The starting design is a three-helix minibinder of 82 residues. It lays its first helix across a helix-turn-helix protein from Promicromonospora, with its second helix supporting one edge of the contact. The target sequence may be just one domain of that protein.

Target: MSDGQLRRMTGSEVWCAREALGLERSDLGRLLGNRAEIVRDWERGKLNVPFRVREQMDELEAITAKEVERLTADLRQMPQPVVVVYSDKEPQPPAVARFGVRWWRTVAARAAGNVPGTRIGTTSEIDSIGHES

Starting design: MSEEEKKKIEKLWRKLAILLQQLRSYAEVGNPDNKKLARKMLKLMRKFFPKIKKGGLEEYKDEIEKFYKKVDKAAKELKKKQ

The predicted pose of the binder on its target:
Amino acid sequence: MSDGQLRRMTGSEVWCAREALGLERSDLGRLLGNRAEIVRDWERGKLNVPFRVREQMDELEAITAKEVERLTADLRQMPQPVVVVYSDKEPQPPAVARFGVRWWRTVAARAAGNVPGTRIGTTSEIDSIGHES
Amino acid sequence: MSEEEKKKIEKLWRKLAILLQQLRSYAEVGNPDNKKLARKMLKLMRKFFPKIKKGGLEEYKDEIEKFYKKVDKAAKELKKKQ
Repeated sequence: MSDGQLRRMTGSEVWCAREALGLERSDLGRLLGNRAEIVRDWERGKLNVPFRVREQMDELEAITAKEVERLTADLRQMPQPVVVVYSDKEPQPPAVARFGVRWWRTVAARAAGNVPGTRIGTTSEIDSIGHES
Repeated sequence: MSEEEKKKIEKLWRKLAILLQQLRSYAEVGNPDNKKLARKMLKLMRKFFPKIKKGGLEEYKDEIEKFYKKVDKAAKELKKKQ
């Protein structure tokens, strides 16, 4: 039910949703067209959360859930499933660059949890799996 | 197949899995030309992966090498157009 459509999200609701998605304040700010400081002020109750933010957060959750579903499906078809994750200092694929490295870790963790035996690592860590010695 | 050859094909497979994840990102977020290329490569990978899972990496060594070269070339082209 969308009775809350007429109410702003609380700052705590934004904060919890952002953390659940693995988005840093700067990532969320960029995605919503706001500075990280504005997101912080929402979360701390210093500014009212705009009405539109509820729909925007719902969209981000839907995007994230879809990525988890897609990655899960790919991992299930792999004989030795692996997921690469990234640091801020590495080149990143477009989705990781857009949503952030912590968001991608959240996606990776959720998908790996769906597929037993999945290994998560940086490119370097994955290159080393099963060879070392 | 030697233990060294097994390790090489397993490593190549992991590199291919990483490229799949990159291609999916381009298929969803990239510009239209990048989306087309990425989607074509993903279709090929989806047809190929079930065969490898059933038959094993060693049995499909030559096919994995050929497919990796094709996908790696596509991924490099996608990165240049960024």

Every structure and outcome here comes from computation, and none has been measured. Mutations are always in the binder, and the starting design is the first lead.

## Round 1: Gln22Ile and Tyr26Arg

Q: On the first helix, Gln22 grazes the target's Tyr86 and Pro93, and Tyr26 rests on its Pro94. What happens with Gln22Ile and Tyr26Arg together?

A: The calculation strongly disfavors the pair and finds no reliable pose. Aromatic rings sit well against proline, so losing the tyrosine may matter, but neither mutation is tested alone.

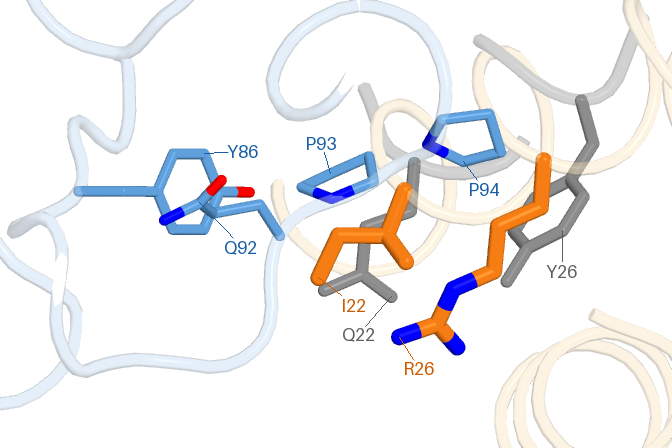
Gln22Ile and Tyr26Arg laid onto the earlier design's pose, with old side chains gray, new ones orange and the target's Tyr86, Gln92, Pro93 and Pro94 blue. In every panel, a dashed line is a polar contact in that particular model; the text goes by what most predictions agree on, which may be fewer bonds.

## Round 2: Lys53Glu

Q: Lys53, on the second helix, hydrogen-bonds to the backbone of the target's Arg76 and lies along Gln77, Met78 and Pro79. How does Lys53Glu fare?

A: It is heavily disfavored, and the binder cannot be placed with confidence. Backbone carbonyls at the end of a target helix probably welcome lysine's positive charge, whereas glutamate would repel them.

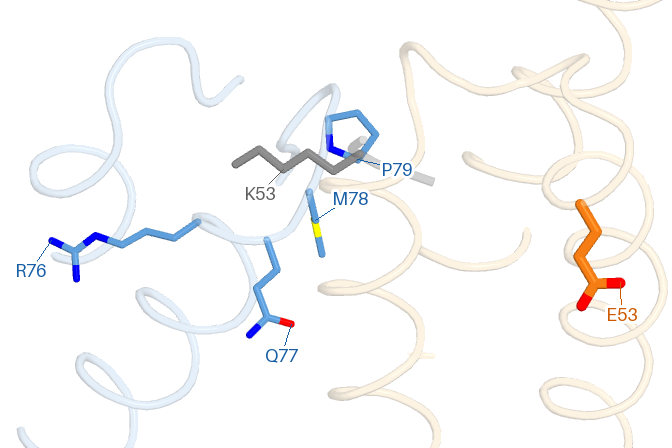
Lys53Glu laid onto the earlier design's pose, beside the target's Arg76, Gln77, Met78 and Pro79.

## Round 3: Gln21Arg and Glu28Pro

Q: Gln21, midway along the first helix, touches the target's Leu71 and Val83 and hydrogen-bonds to the backbone of Val82 and Val84. The binder's Glu28 forms a salt bridge with target Arg70. What about Gln21Arg with Glu28Pro?

A: This variant is strongly disfavored, with no dependable pose. Arginine cannot both donate and accept hydrogen bonds as glutamine's amide does, and proline disrupts helices. Either could be responsible.

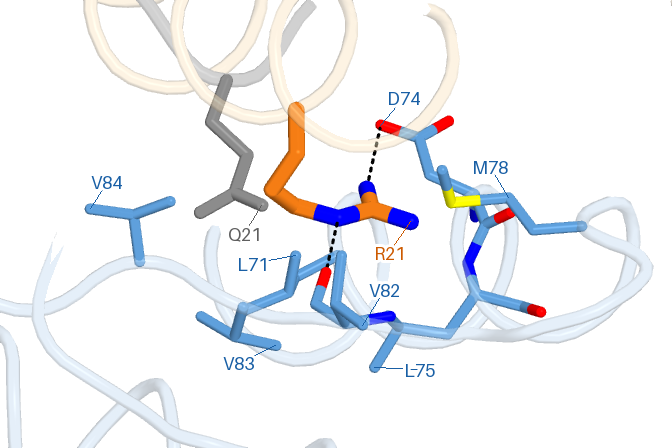
Gln21Arg near the target's Leu71, Val82, Val83 and Val84.

## Round 4: Arg14Phe and Phe49Arg

Q: Arg14, on the first helix, lies against the target's Val82, Ile126 and Ile129 and hydrogen-bonds to the backbone of both isoleucines. The second helix's Phe49 covers target Met78. What do Arg14Phe and Phe49Arg do?

A: Together they are disfavored by a wide margin, leaving the pose uncertain. One removes hydrogen-bond donors and the other puts charge against a greasy methionine, so both are plausible causes.

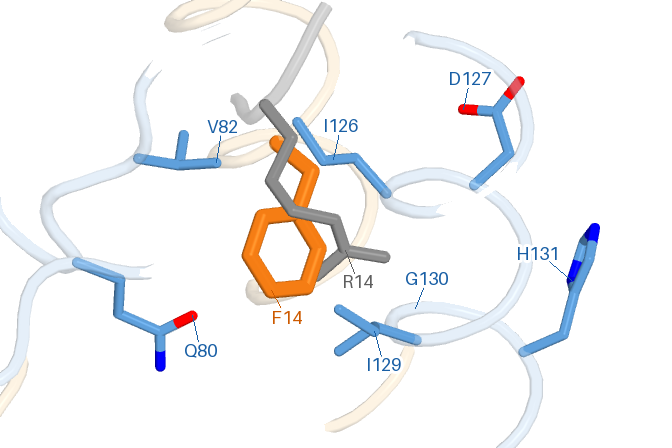
Arg14Phe near the target's Val82, Ile126 and Ile129.

## Round 5: Ile18Trp and Leu57Ser

Q: The first helix's Ile18 nestles against the target's Val84 and Ile126, while Leu57, on the third helix, only brushes target Pro79 and Gln80. How do Ile18Trp and Leu57Ser compare?

A: The calculation comes down hard against them and yields no trustworthy complex. Tryptophan may be too bulky here, or serine may weaken the binder's own hydrophobic packing.

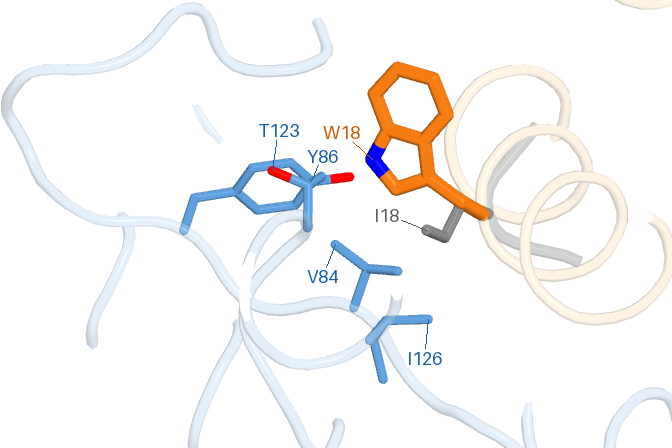
Ile18Trp beside the target's Val84, Tyr86, Thr123 and Ile126.

## Round 6: Lys11Arg and Glu63Ala

Q: Lys11, on the first helix, just reaches the target's Asp127, and the third helix's Glu63 has no lasting target contact. What follows from Lys11Arg with Glu63Ala?

A: The pair is favored by the calculation and becomes the current lead. Arg11 forms a salt bridge with target Asp127, while Ala63 stays clear of the interface. Arginine's longer reach is an appealing explanation, though the two mutations are never separated.

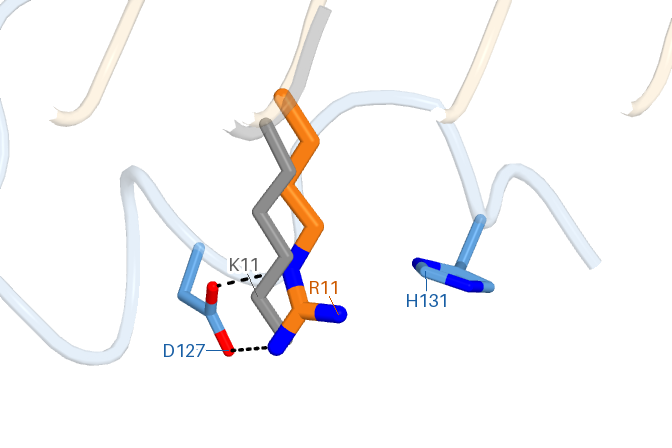
Lys11Arg beside the target's Asp127 and His131.

## Round 7: Arg46Lys

Q: Arg46, on the second helix, makes glancing contact with the target's Asp74. Does Arg46Lys change anything?

A: The calculation is essentially indifferent, so the current lead keeps arginine. Lys46 makes no steady contact with the target, which suggests that the original contact contributes little in this design.

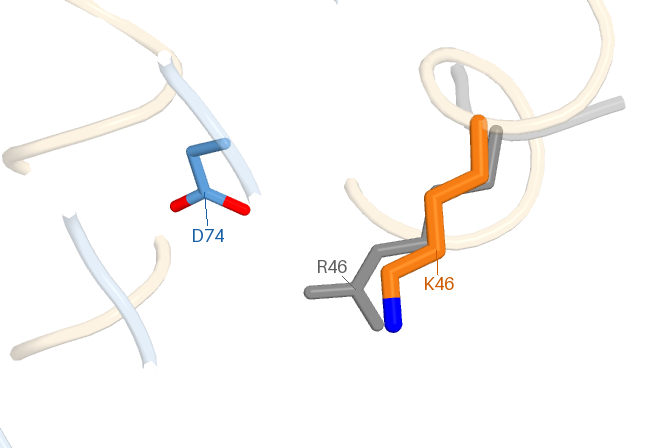
Arg46Lys near the target's Asp74.

## Round 8: Glu28Pro

Q: Glu28 still forms its salt bridge with the target's Arg70. What does Glu28Pro do alone?

A: It is sharply disfavored, and no convincing pose emerges. Proline removes the charge and probably distorts the end of the first helix. This mutation could account for round 3, leaving the effect of Gln21Arg unknown.

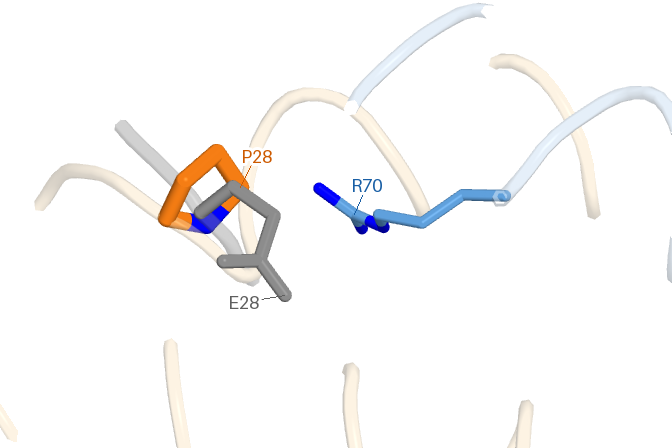
Glu28Pro beside the target's Arg70.

## Round 9: Arg14Val and Lys53Ser

Q: Arg14 hydrogen-bonds to the backbone of the target's Ile126 and Ile129. Lys53 does likewise with target Arg76 and touches Gln77. What happens with Arg14Val and Lys53Ser?

A: A large setback follows, with the calculation disfavoring the pair and unable to settle on a pose. Both replacements seem too short to reach the target backbone, but their shares of the loss are unknown.

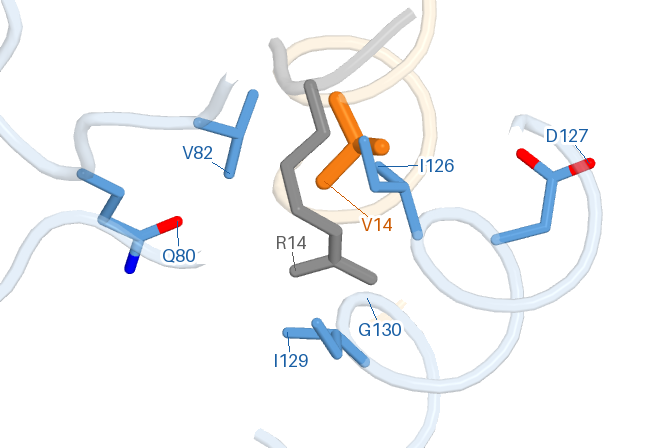
Arg14Val near the target's Val82, Ile126 and Ile129.

## Round 10: Arg14Gln

Q: Besides making those hydrogen bonds, Arg14 leans on the target's Val82, Ile126 and Ile129. How does Arg14Gln perform?

A: It is plainly disfavored. Gln14 still touches target Val82 and Ile126 but loses Ile129 and the hydrogen bonds. The binder's Arg11, Trp13 and Ile18 also let go of target Asp127, Met78 and Ile126, respectively. Arginine's length and charged tip appear to steady this whole region.

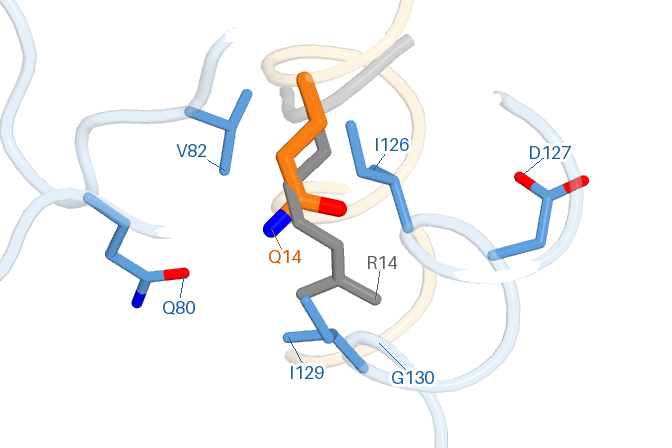
Arg14Gln near the target's Val82, Ile126, Asp127 and Ile129.

## Round 11: Ser25Ala

Q: Ser25, on the first helix, hydrogen-bonds to the backbone of the target's Ala95. What is the effect of Ser25Ala?

A: The calculation disfavors it severely and no longer docks the binder reliably. Alanine is just serine without its hydroxyl, and it suits helices well, so the missing hydrogen bond is the likely cause.

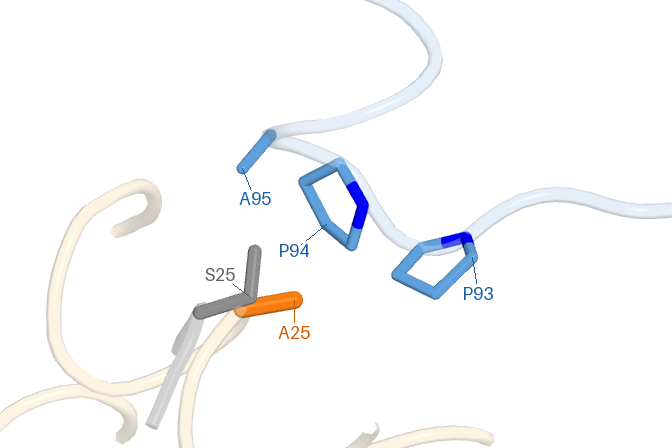
Ser25Ala beside the target's Pro93, Pro94 and Ala95.

## Round 12: Arg14Val and Ser25Glu

Q: Arg14 holds the target's backbone at Ile126 and Ile129, and Ser25 holds it at Ala95. What of Arg14Val combined with Ser25Glu?

A: The combination is strongly disfavored, and its placement is unresolved. Valine cannot supply arginine's hydrogen bonds, and glutamate is probably a poor fit where a small hydroxyl sits. Either might be enough.

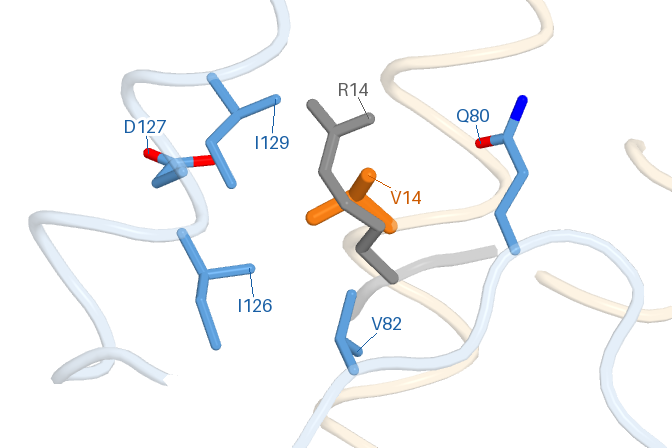
Arg14Val with the target's Gln80, Val82, Ile126, Asp127 and Ile129.

## Round 13: Arg14Glu

Q: With Arg14 lying against the target's Val82 and bonded to the backbone of Ile126 and Ile129, what does the charge reversal Arg14Glu bring?

A: It is heavily disfavored by the calculation, with no credible pose. Glutamate would bring negative charge toward the target's backbone carbonyls and Asp127, which may explain why it does worse than neutral glutamine.

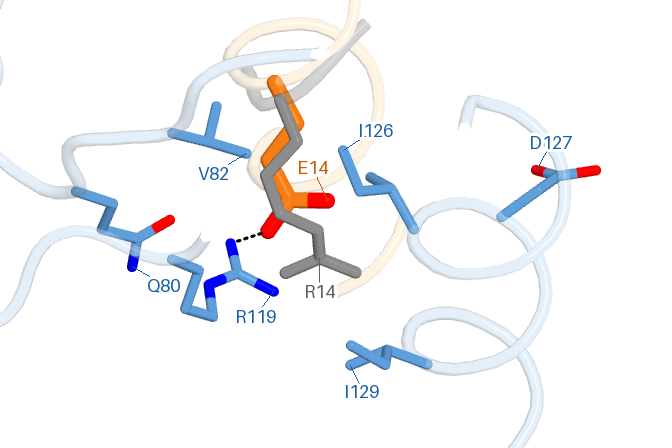
Arg14Glu near the target's Val82, Ile126, Asp127 and Ile129.

## Round 14: Val29Phe

Q: Val29, at the end of the first helix, touches the target's Pro94. How does Val29Phe turn out?

A: Strongly favored by the calculation, it becomes the current lead. Phe29 keeps target Pro94 and adds Ile63, Glu67, Ala95 and Phe99, apparently filling a largely hydrophobic recess beyond valine's reach. Elsewhere the binder's Gln82 meets target Pro94, while its Gln22 and Lys53 lose touch with target Pro93 and Gln77, respectively.

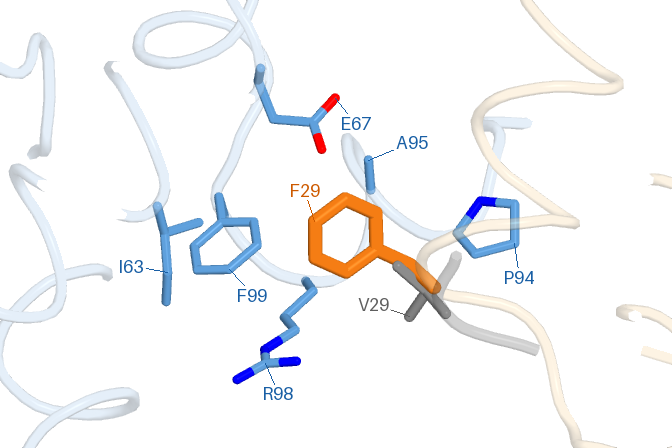
Val29Phe among the target's Ile63, Glu67, Pro94, Ala95, Arg98 and Phe99.

## Round 15: Arg24His

Q: Arg24, on the first helix, now forms salt bridges with the target's Glu67 and Asp74 and lies against Arg70 and Leu71. What comes of Arg24His?

A: The calculation favors it, and it is carried forward. His24 hydrogen-bonds to target Glu67 and rests on Arg70. The binder's Gln22 gains a hydrogen bond to target Tyr86 and Lys53 regains target Gln77, though the binder's Leu20 and Glu28 stop pressing on target Met78 and Arg70. A compact, mostly neutral ring may suit the positive Arg70 well enough to outweigh the lost salt bridges.

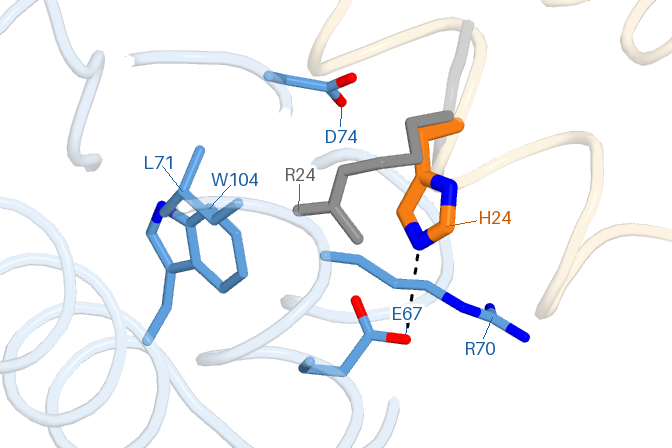
Arg24His near the target's Glu67, Arg70, Leu71 and Asp74.

## Round 16: Ala38Gly and Lys66Trp

Q: Neither Ala38, on the second helix, nor Lys66, on the third, keeps up contact with the target. What do Ala38Gly and Lys66Trp do?

A: They are disfavored, although neither new residue settles against the target. The binder's Phe29 picks up target Arg98 and Phe49 picks up Gln77, while its Trp13 loses a hydrogen bond to target Gln80 and Gln21 loses Leu71. These shifts offer no clear explanation, but glycine may loosen the second helix.

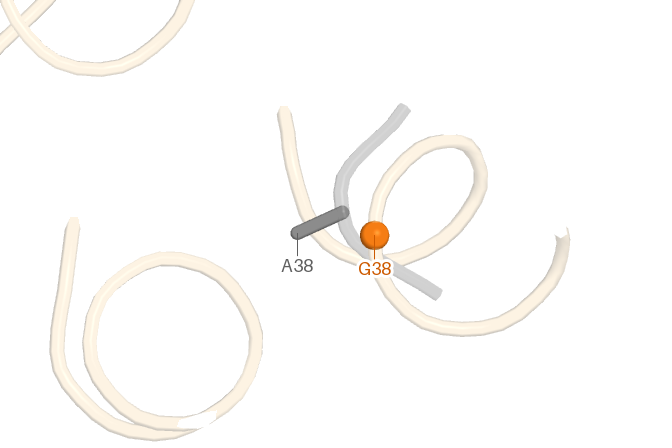
Ala38Gly, with no target residue near enough to be drawn.

## Round 17: Ile18Val and Lys66Trp

Q: Ile18 now touches the target's Val84, Thr123 and Ile126, and Lys66 remains off the interface. How does Ile18Val fare with Lys66Trp?

A: The pair is neither favored nor disfavored, and the current lead stands. Val18 gives up target Thr123 but keeps Val84 and Ile126, and Trp66 makes no steady contact. This hints that glycine caused the loss in round 16, without proving it.

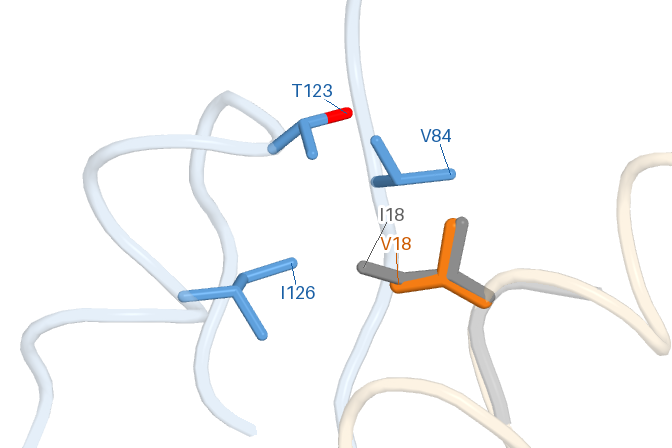
Ile18Val beside the target's Val84, Thr123 and Ile126.

## What this target wants

The best design is the lead from round 15, carrying Lys11Arg, Arg24His, Val29Phe and Glu63Ala. The calculation favors it strongly over the start and predicts its interface with confidence.

Final design: MSEEEKKKIERLWRKLAILLQQLHSYAEFGNPDNKKLARKMLKLMRKFFPKIKKGGLEEYKDAIEKFYKKVDKAAKELKKKQ

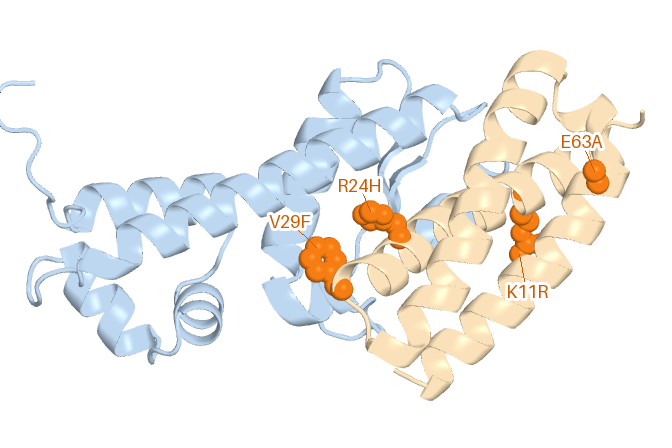
The final complex, with the target pale blue, the binder pale orange and side chains that differ from the start as orange spheres.

The predictions favor a binder that hydrogen-bonds to the target's exposed backbone, using arginine at position 14 for the Ile126 region, serine at 25 for Ala95 and lysine at 53 for Arg76. They also favor phenylalanine at 29, in the recess by target Pro94 and Phe99, and histidine at 24, beside target Glu67 and Arg70.

Support is less direct for binder Arg11 opposite target Asp127, Gln21 against the target's strand, and a modest branched hydrophobic residue at 18. The binder's Trp13 and Phe49 cover target Met78, and its Tyr26 covers Pro94, though none is tested alone.

The predictions argue against negative charge at binder positions 14 and 53, a shorter side chain at 14, removal of the hydroxyl at 25 and proline at 28. More tentatively, they discourage a bulky ring at 18 and glycine at 38.